The target was a DUF4878 domain-containing protein from Enterobacterales.

Target sequence: MKKRVSVAMLLIGGILLSGCGEKEPGEVAKDFYLAVEKKDVDKAYGMLYLNDADLNKEMQVKGKLQMIIGESSKSISARGGTKNVEIGEVTMGESTAKVALHVTFKNGTDKNERFNLRQKDKEWKVLLR

Starting binder sequence: QELSFEEAKKLFYKYFGDEDKDLAESIAREYAAGDEEKREELADEYGDMYVRVLYRYYKKLNQ

A model of the two together, with the target as the first chain:
Amino acid sequence: MKKRVSVAMLLIGGILLSGCGEKEPGEVAKDFYLAVEKKDVDKAYGMLYLNDADLNKEMQVKGKLQMIIGESSKSISARGGTKNVEIGEVTMGESTAKVALHVTFKNGTDKNERFNLRQKDKEWKVLLR
Amino acid sequence: QELSFEEAKKLFYKYFGDEDKDLAESIAREYAAGDEEKREELADEYGDMYVRVLYRYYKKLNQ
């Protein structure tokens, strides 16, 4: 008689953990794209996969990121800005992920934006190769 | 804060040192010379945003 409650709680708990607060690679990629569009360098930097050498070169890595943000946000703005971002295909490896975003722009065009991610300390981070 | 072209160019050479610059130039050359399949492979390997930016700067530096 108690099994329905236990099964429902397990399913709800699992779904809630997966869907509510944990940053899945698709959501990380989407948030990174939006940070780039907004030119939020600090947020975008915090989402990067950084090895120990990168952490010792914060200014250098941020400069590279600023260069990429500047070019990419200009391209997005030239299309009128983002209308919608849909998480498409997500391909999972053991500690790696590939995400395809389907982006629709206010000028009526669309584009796929692919990101590679790697897990560090159980968090998904964007590789900016 | 948006970087000017001259600032971005200076930072590109500073942050893509000899090793990173060689890889970045190789990616940009393969992208420029490749067909659609090659370009898709590069974007899948390195990300669309990354390869697009590398190609743009490579073109500017080579006219």
């Amino acid at each position: 008689m108690k099994k329905r409650v236990s099964v429902a709680m397990l399913l709800i708990g699992g779904i809630l953990l997966s869907g509510c607060g944990e940053k899945e690679p698709g959501e990380v990629a989407k948030d990174f794209y939006l940070a780039v569009e907004k030119k939020d360098v600090d947020k975008a930097y915090g989402m990067l996969y950084l090895n120990d050498a990168d952490l010792n070169k914060e200014m250098q890595v941020k400069g590279k990121l600023q260069m990429i943000i500047g070019e990419s946000s200009k391209s997005i703005s030239a299309r009128g800005g983002t209308k919608n971002v849909e998480i498409g295909e997500v391909t999972m490896g053991e500690s790696t992920a590939k995400v395809a975003l389907h982006v629709t722009f206010k000028n009526g065009t669309d584009k796929n934006e692919r990101f590679n991610l790697r897990q560090k300390d159980k968090e998904w981070k964007v590789l900016l190769r | 804060q948006e970087l000017s072209f001259e600032e971005a160019k200076k930072l590109f050479y500073k942050y893509f040192g000899d090793e990173d610059k060689d890889l970045a130039e190789s990616i940009a050359r393969e992208y420029a010379a490749g067909d659609e399949e090659k370009r898709e492979e590069l974007a899948d390997e390195y990300g669309d945003m990354y390869v697009r930016v590398l190609y743009r700067y490579y073109k500017k530096l080579n006219q």

All structures and effects on binding described here were predicted by computer, not measured.

## Design 1: positions 48 and 50

The binder's fourth helix received tyrosine in place of Asp48 and lysine in place of Tyr50. Asp48 had made a salt bridge and hydrogen bonds with target Arg114, while Tyr50 lay against target Leu128 and Arg129. Under these mutations, predicted affinity went down sharply. No reliable complex emerged, perhaps because an anchor was lost and a positive charge placed near Arg129.

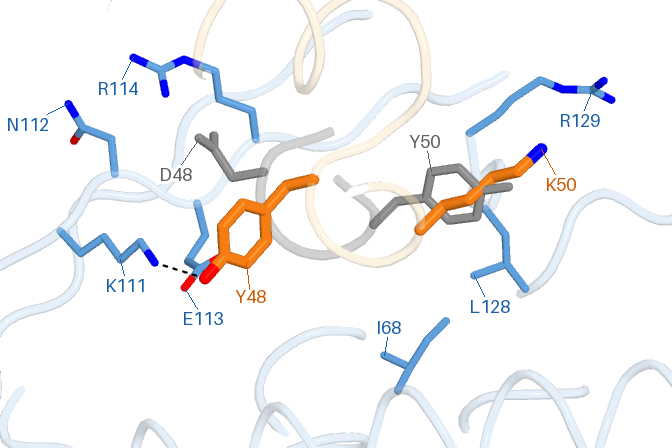
Tyr48 and Lys50 near target Arg114, Leu128 and Arg129, with old side chains gray, new ones orange and target residues blue. Dashes in these pictures mark polar contacts in a single prediction; some don't hold up in repeat predictions, and the text doesn't count them.

## Design 2: positions 49 and 52

Glutamine went in place of both Met49 and Arg52 in the same helix. Met49 had nestled among target Tyr33, Val36, Ile68, Ser72 and Phe115, and Arg52 had paired with target Glu113. The variant showed much poorer predicted binding. Its placement was uncertain, but a polar amide probably suited that largely hydrophobic pocket badly.

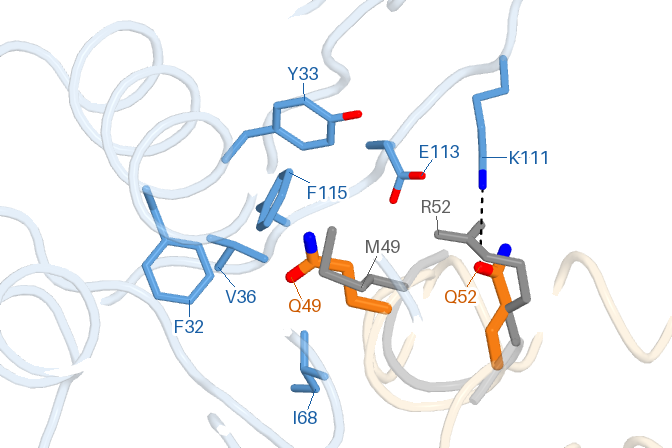
Gln49 and Gln52 near target Val36, Ile68, Glu113 and Phe115.

## Design 3: positions 40 and 56

This design had aspartate in place of Glu40 (third helix) and lysine in place of Arg56 (fourth), which had formed salt bridges with target Arg114 and Glu71, respectively. It was predicted to bind more avidly than the parent, and replaced it. Asp40 kept its bridge, while Lys56 merely rested against Glu71, so the contacts did not explain the gain.

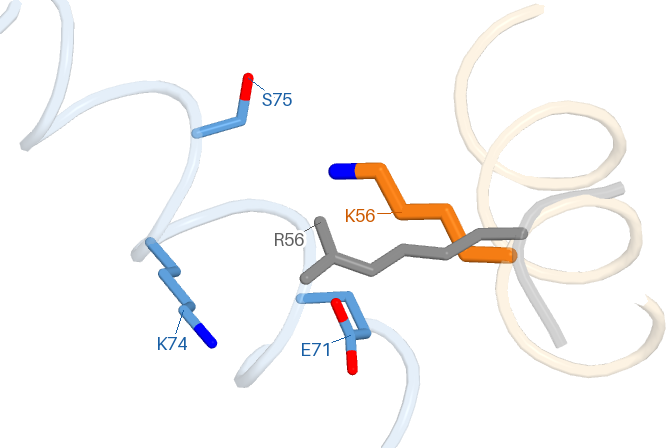
Lysine in place of Arg56, beside target Glu71, Lys74 and Ser75.

## Design 4: positions 13 and 37

Aspartate stood in place of Tyr13 (first helix) and lysine in place of Glu37 (third), neither of which had touched the target consistently. After these mutations, computed affinity was about the same, and the parent was kept. The new residues also made no lasting contact, which probably explained the tolerance.

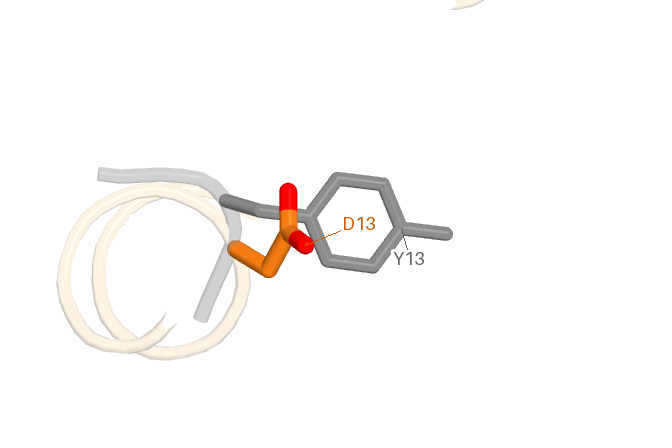
Aspartate in place of Tyr13, with no target residue close enough to draw.

## Design 5: positions 40 and 49

The binder received glutamate in place of Asp40, the partner of target Arg114, and phenylalanine in place of the pocket residue Met49. With this pair, affinity was expected to decrease greatly. Glu40 kept the salt bridge, and Phe49 added contacts with target Tyr33 and Glu113. The rigid ring may have fitted less well than flexible methionine, although position 40 could have contributed.

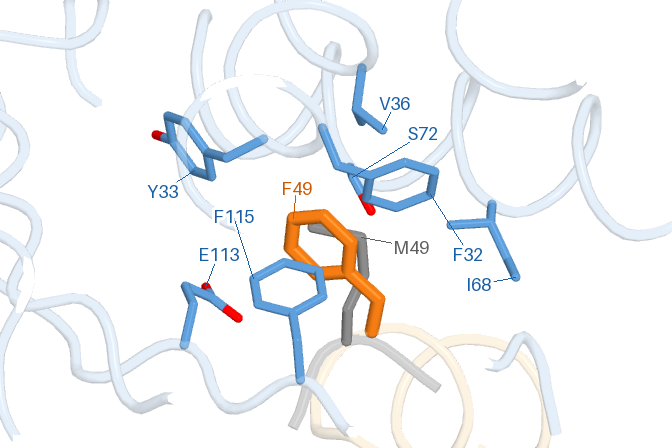
Phenylalanine in place of Met49, among target Tyr33, Val36, Ile68 and Phe115.

## Design 6: positions 48 and 49

Glycine went in place of Asp48, which had gripped target Arg114, and tryptophan in place of Met49 in the pocket. Modelling placed this design below the parent. Trp49 reached target Phe32 and hydrogen-bonded to Ser72, but Gly48 kept only a backbone bond to Arg114, and binder Tyr46 and Tyr50 lost contacts. Extra bulk apparently could not make up for those losses.

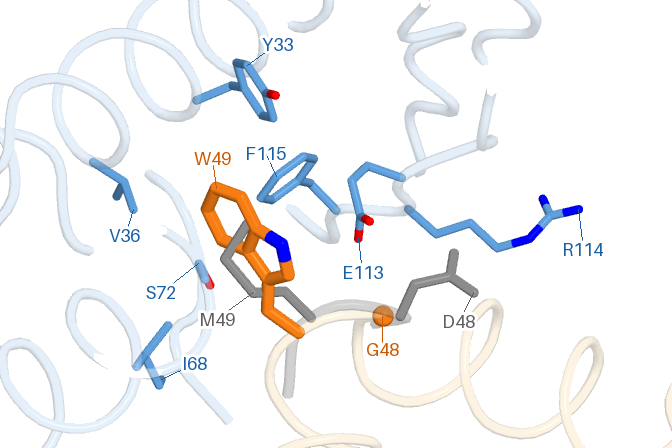
Gly48 and Trp49 near target Ser72, Arg114 and Phe115.

## Design 7: positions 30, 52 and 61

This design carried glutamine in place of Glu30, glutamate in place of Arg52 and isoleucine in place of Leu61. Only Arg52 had engaged the target, pairing with Glu113 but lying near the like-charged Lys111. Under these mutations, predicted affinity went up, and all three were carried forward.

Glu52 reversed the arrangement, pairing with Lys111 while lying near Glu113, and binder Glu19 gained a bridge to target Arg129. Gln30 and Ile61 made no steady contact. Lys111 may have been the better partner, though no design isolated the charge reversal.

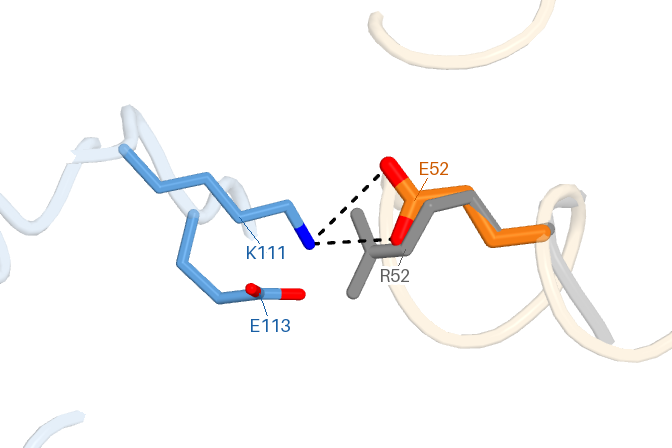
Glutamate in place of Arg52, beside target Lys111 and Glu113.

## Design 8: positions 19, 40 and 52

The mutations were glycine in place of Glu19 (second helix), tryptophan in place of Asp40 and lysine in place of Glu52. These acids had bridged to target Lys64 and Arg129, to Arg114, and to Lys111, respectively. The variant showed poorer predicted binding. Gly19 lost contact, Trp40 leaned on Arg114, and Lys52 faced Lys111 without a salt bridge, suggesting a poorer charge match overall.

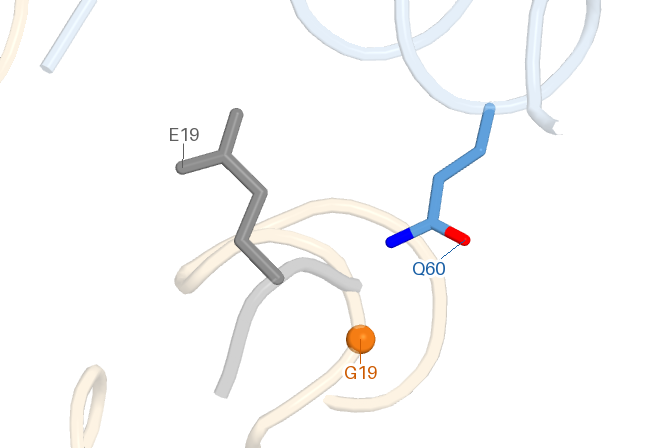
Glycine in place of Glu19 near target Gln60, with the old binder laid onto the new pose.

## Design 9: positions 49 and 50

Valine went in place of Met49 in the pocket, and aspartate in place of Tyr50 beside target Leu128 and Arg129. The variant was predicted to bind far less avidly than the parent. No dependable complex was found. Both replacements were shorter and presumably left hydrophobic surface uncovered.

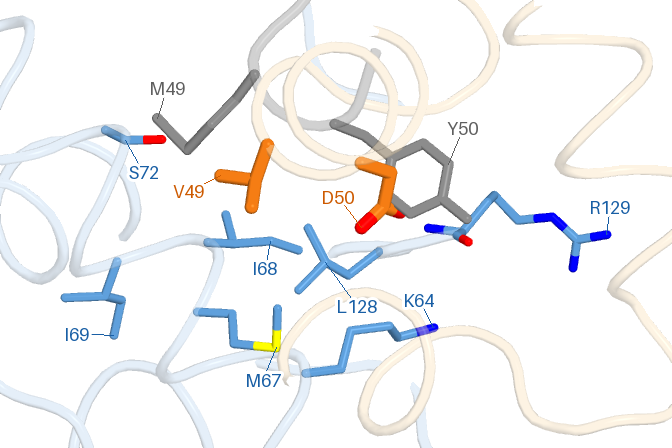
Val49 and Asp50 laid onto the earlier design's pose, near target Ile68, Leu128 and Arg129.

## Design 10: positions 8, 49 and 50

The binder received asparagine in place of the noncontacting Ala8, leucine in place of the pocket's Met49, and phenylalanine in place of Tyr50, which had lain against the target's tail. After these mutations, computed affinity was lower. Asn8 made no contact and Phe50 kept its packing, but Leu49 no longer reached target Val36 or Ser72. Branched leucine probably filled the pocket less completely.

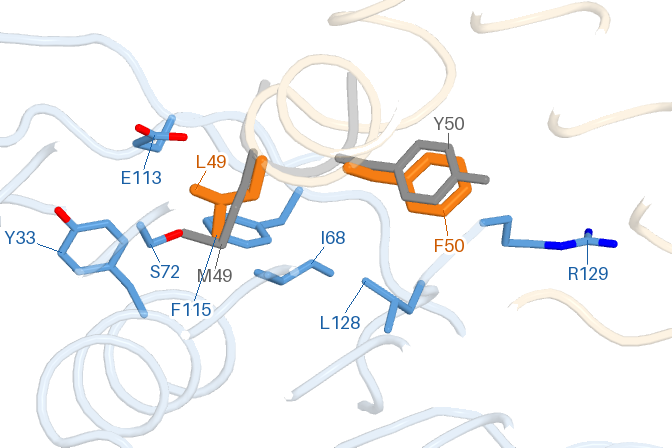
Leu49 and Phe50 near target Ile68, Phe115, Leu128 and Arg129.

## Design 11: positions 19 and 40

Histidine stood in place of Glu19, the partner of target Lys64 and Arg129, and asparagine in place of Asp40, the partner of Arg114. With this pair, affinity was expected to stay roughly level, and the parent was retained. His19 lost contact, but binder Asp20 took up Lys64, and Asn40 hydrogen-bonded to Arg114. Neither original charge seemed essential, which made position 52 a plausible contributor to the decline in design 8.

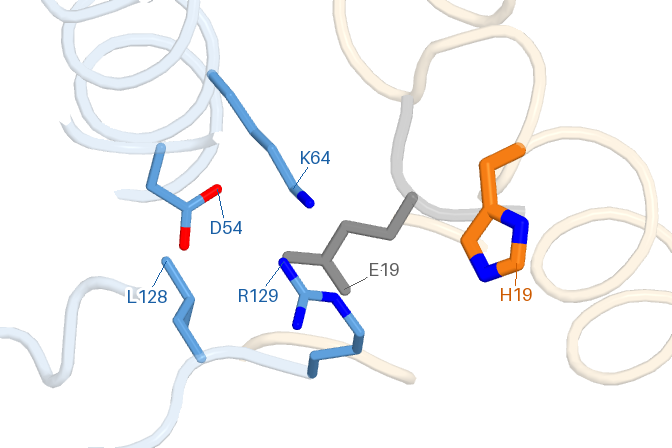
Histidine in place of Glu19, near target Asp54, Lys64 and Arg129.

## Design 12: positions 17 and 45

This design had aspartate in place of Gly17, a loop residue without steady contact, and glutamine in place of Glu45 (third helix), which had made a backbone hydrogen bond with target Asn116. Modelling placed it far above the parent, and it became the new parent.

Gln45 kept that bond, while Asp17 bridged to target Arg129. Binder Asp20 also gained bridges to Lys64 and Arg129, and binder Lys56 a hydrogen bond to Ser75. The cluster of acids around Arg129 was a likely cause, although the two mutations were not tested separately.

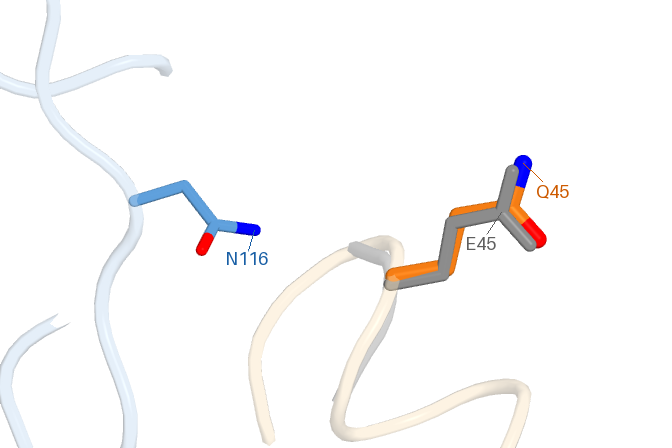
Glutamine in place of Glu45, beside target Asn116.

## Design 13: positions 1, 10 and 12

The mutations were asparagine in place of Gln1, glutamate in place of Lys10 and isoleucine in place of Phe12. Only Phe12, in the first helix, had reached the target, grazing Met67. Under these mutations, predicted affinity went down steeply. Ile12 still grazed Met67, the other two made no contact, and binder Lys56 lost its bond to Ser75. These small changes did not explain so large a fall.

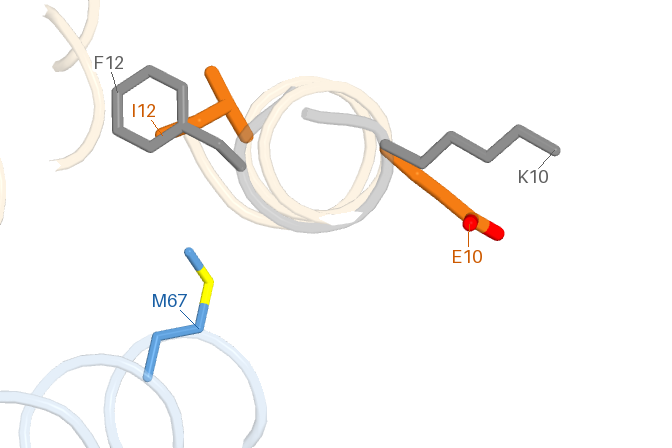
Glu10 and Ile12, with target Met67.

## Design 14: positions 15 and 16

Glutamine went in place of Tyr15 and lysine in place of Phe16, at the end of the first helix. Together the rings had covered target Gln60, Gly63, Lys64 and Met67. The variant showed poorer predicted binding. Gln15 touched only Gln60, Lys16 made no lasting contact, and binder Asp17 lost Arg129. Polar side chains apparently could not replace broad aromatic packing on this target helix.

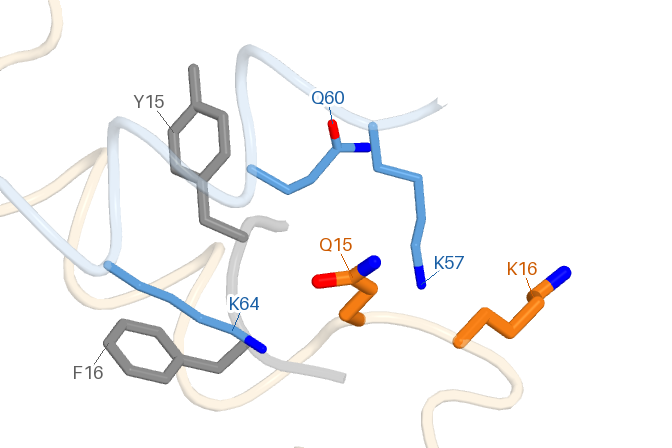
Gln15 and Lys16 near target Lys57, Gln60 and Lys64, with the old binder laid onto the new pose.

## Design 15: positions 20 and 43

The binder received leucine in place of Asp20, which had bridged target Lys64 and Arg129, and valine in place of Ala43, which had brushed Arg114. The variant was expected to bind far less avidly than the parent. It could not be placed reliably. Leucine could not satisfy the two positive charges, and valine may have crowded the interface.

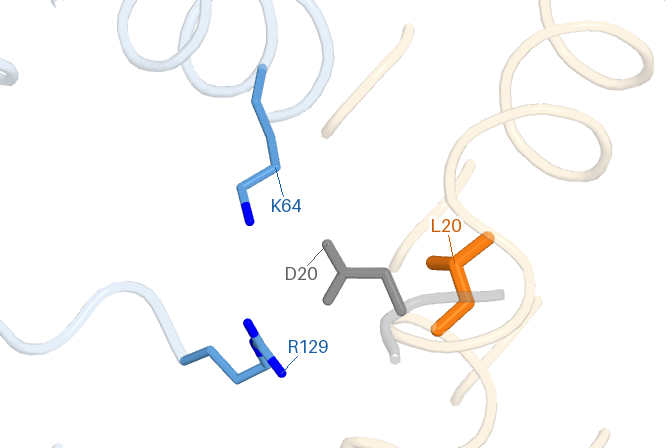
Leucine in place of Asp20, laid onto the earlier design's pose near target Lys64 and Arg129.

## Design 16: positions 17, 49 and 50

Phenylalanine went in place of both Asp17 and Met49, and tryptophan in place of Tyr50. Asp17 had paired with target Arg129, Met49 had occupied the pocket, and Tyr50 had hydrogen-bonded to target Lys64 while touching Ile68, Leu128 and Arg129. After these mutations, computed affinity was much lower.

Phe17 lost contact, Trp50 lost Leu128 and the hydrogen bond, and binder Glu19 parted from Arg129. Phe49 again touched more residues than methionine, but disruption around Arg129 probably outweighed any benefit.

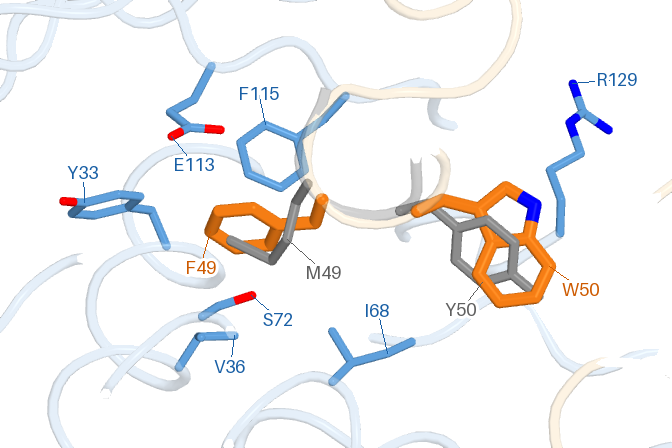
Phe49 and Trp50 near target Tyr33, Ile68, Phe115 and Arg129.

## Design 17: positions 12 and 60

This design had isoleucine in place of Phe12, which had grazed target Met67, and alanine in place of Lys60 (fourth helix), which had paired with target Glu71 near Lys74. With this pair, affinity was expected to decrease. Ile12 packed against Met67, but Ala60 lost contact, and binder Asp17 and Glu19 left Arg129. The missing salt bridges may have been responsible.

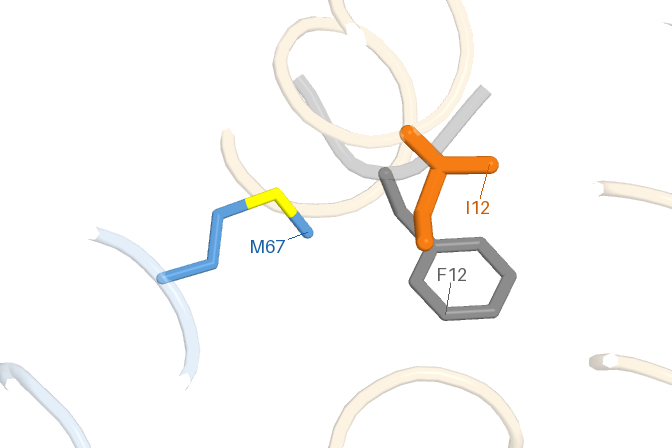
Isoleucine in place of Phe12, beside target Met67.

## Design 18: positions 11 and 14

The first helix received isoleucine in place of Leu11, which had rested on target Met67, and valine in place of Lys14, which had skimmed Gln60. Modelling placed this design far below the parent. Both contacts survived, but binder Asp17 and Glu19 again left Arg129. Beta-branched residues favor helices less, and may have disturbed this helix and the loop after it.

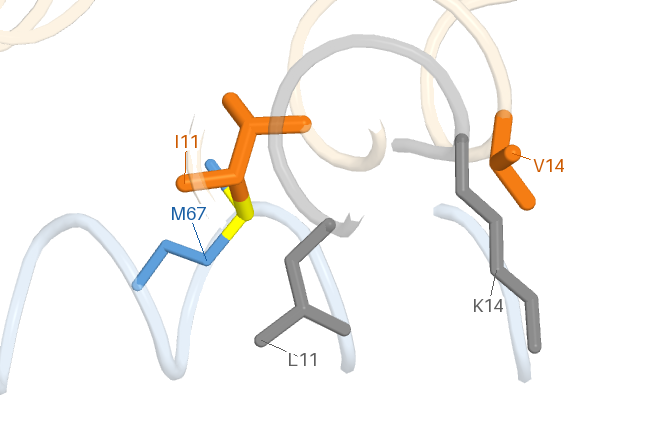
Ile11 and Val14, with target Met67.

## What the predictions favored

Design 12 was the best overall, with much stronger predicted binding than the start. It carried Asp17, Gln30, Asp40, Gln45, Glu52, Lys56 and Ile61.

Final binder sequence: QELSFEEAKKLFYKYFDDEDKDLAESIARQYAAGDEEKRDELADQYGDMYVEVLYKYYKKINQ

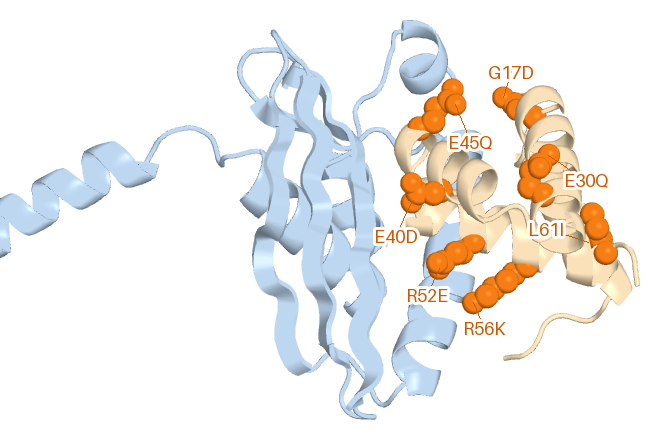
The final complex, with the target pale blue, the binder pale orange and side chains that differ from the start as orange spheres.

The predictions favored flexible, hydrophobic Met49 in the pocket lined by target Val36, Ile68, Ser72 and Phe115, flanked by Asp48 against Arg114 and Tyr50 against Leu128 and Arg129. They also favored Leu11, Tyr15 and Phe16 over the target helix bearing Met67. Around this core, the preferred binder offered acids at 17 and 20 for target Arg129 and Lys64, glutamate at 52 for Lys111, and lysine at 60 for Glu71. Positions 19 and 40 appeared more tolerant.

The changes to avoid were polar, branched or aromatic replacements for Met49, loss of the rings at 15 and 16, beta-branched residues in the first helix, and disruption of the acidic cluster around Arg129. Because every design combined mutations, these preferences remained inferences.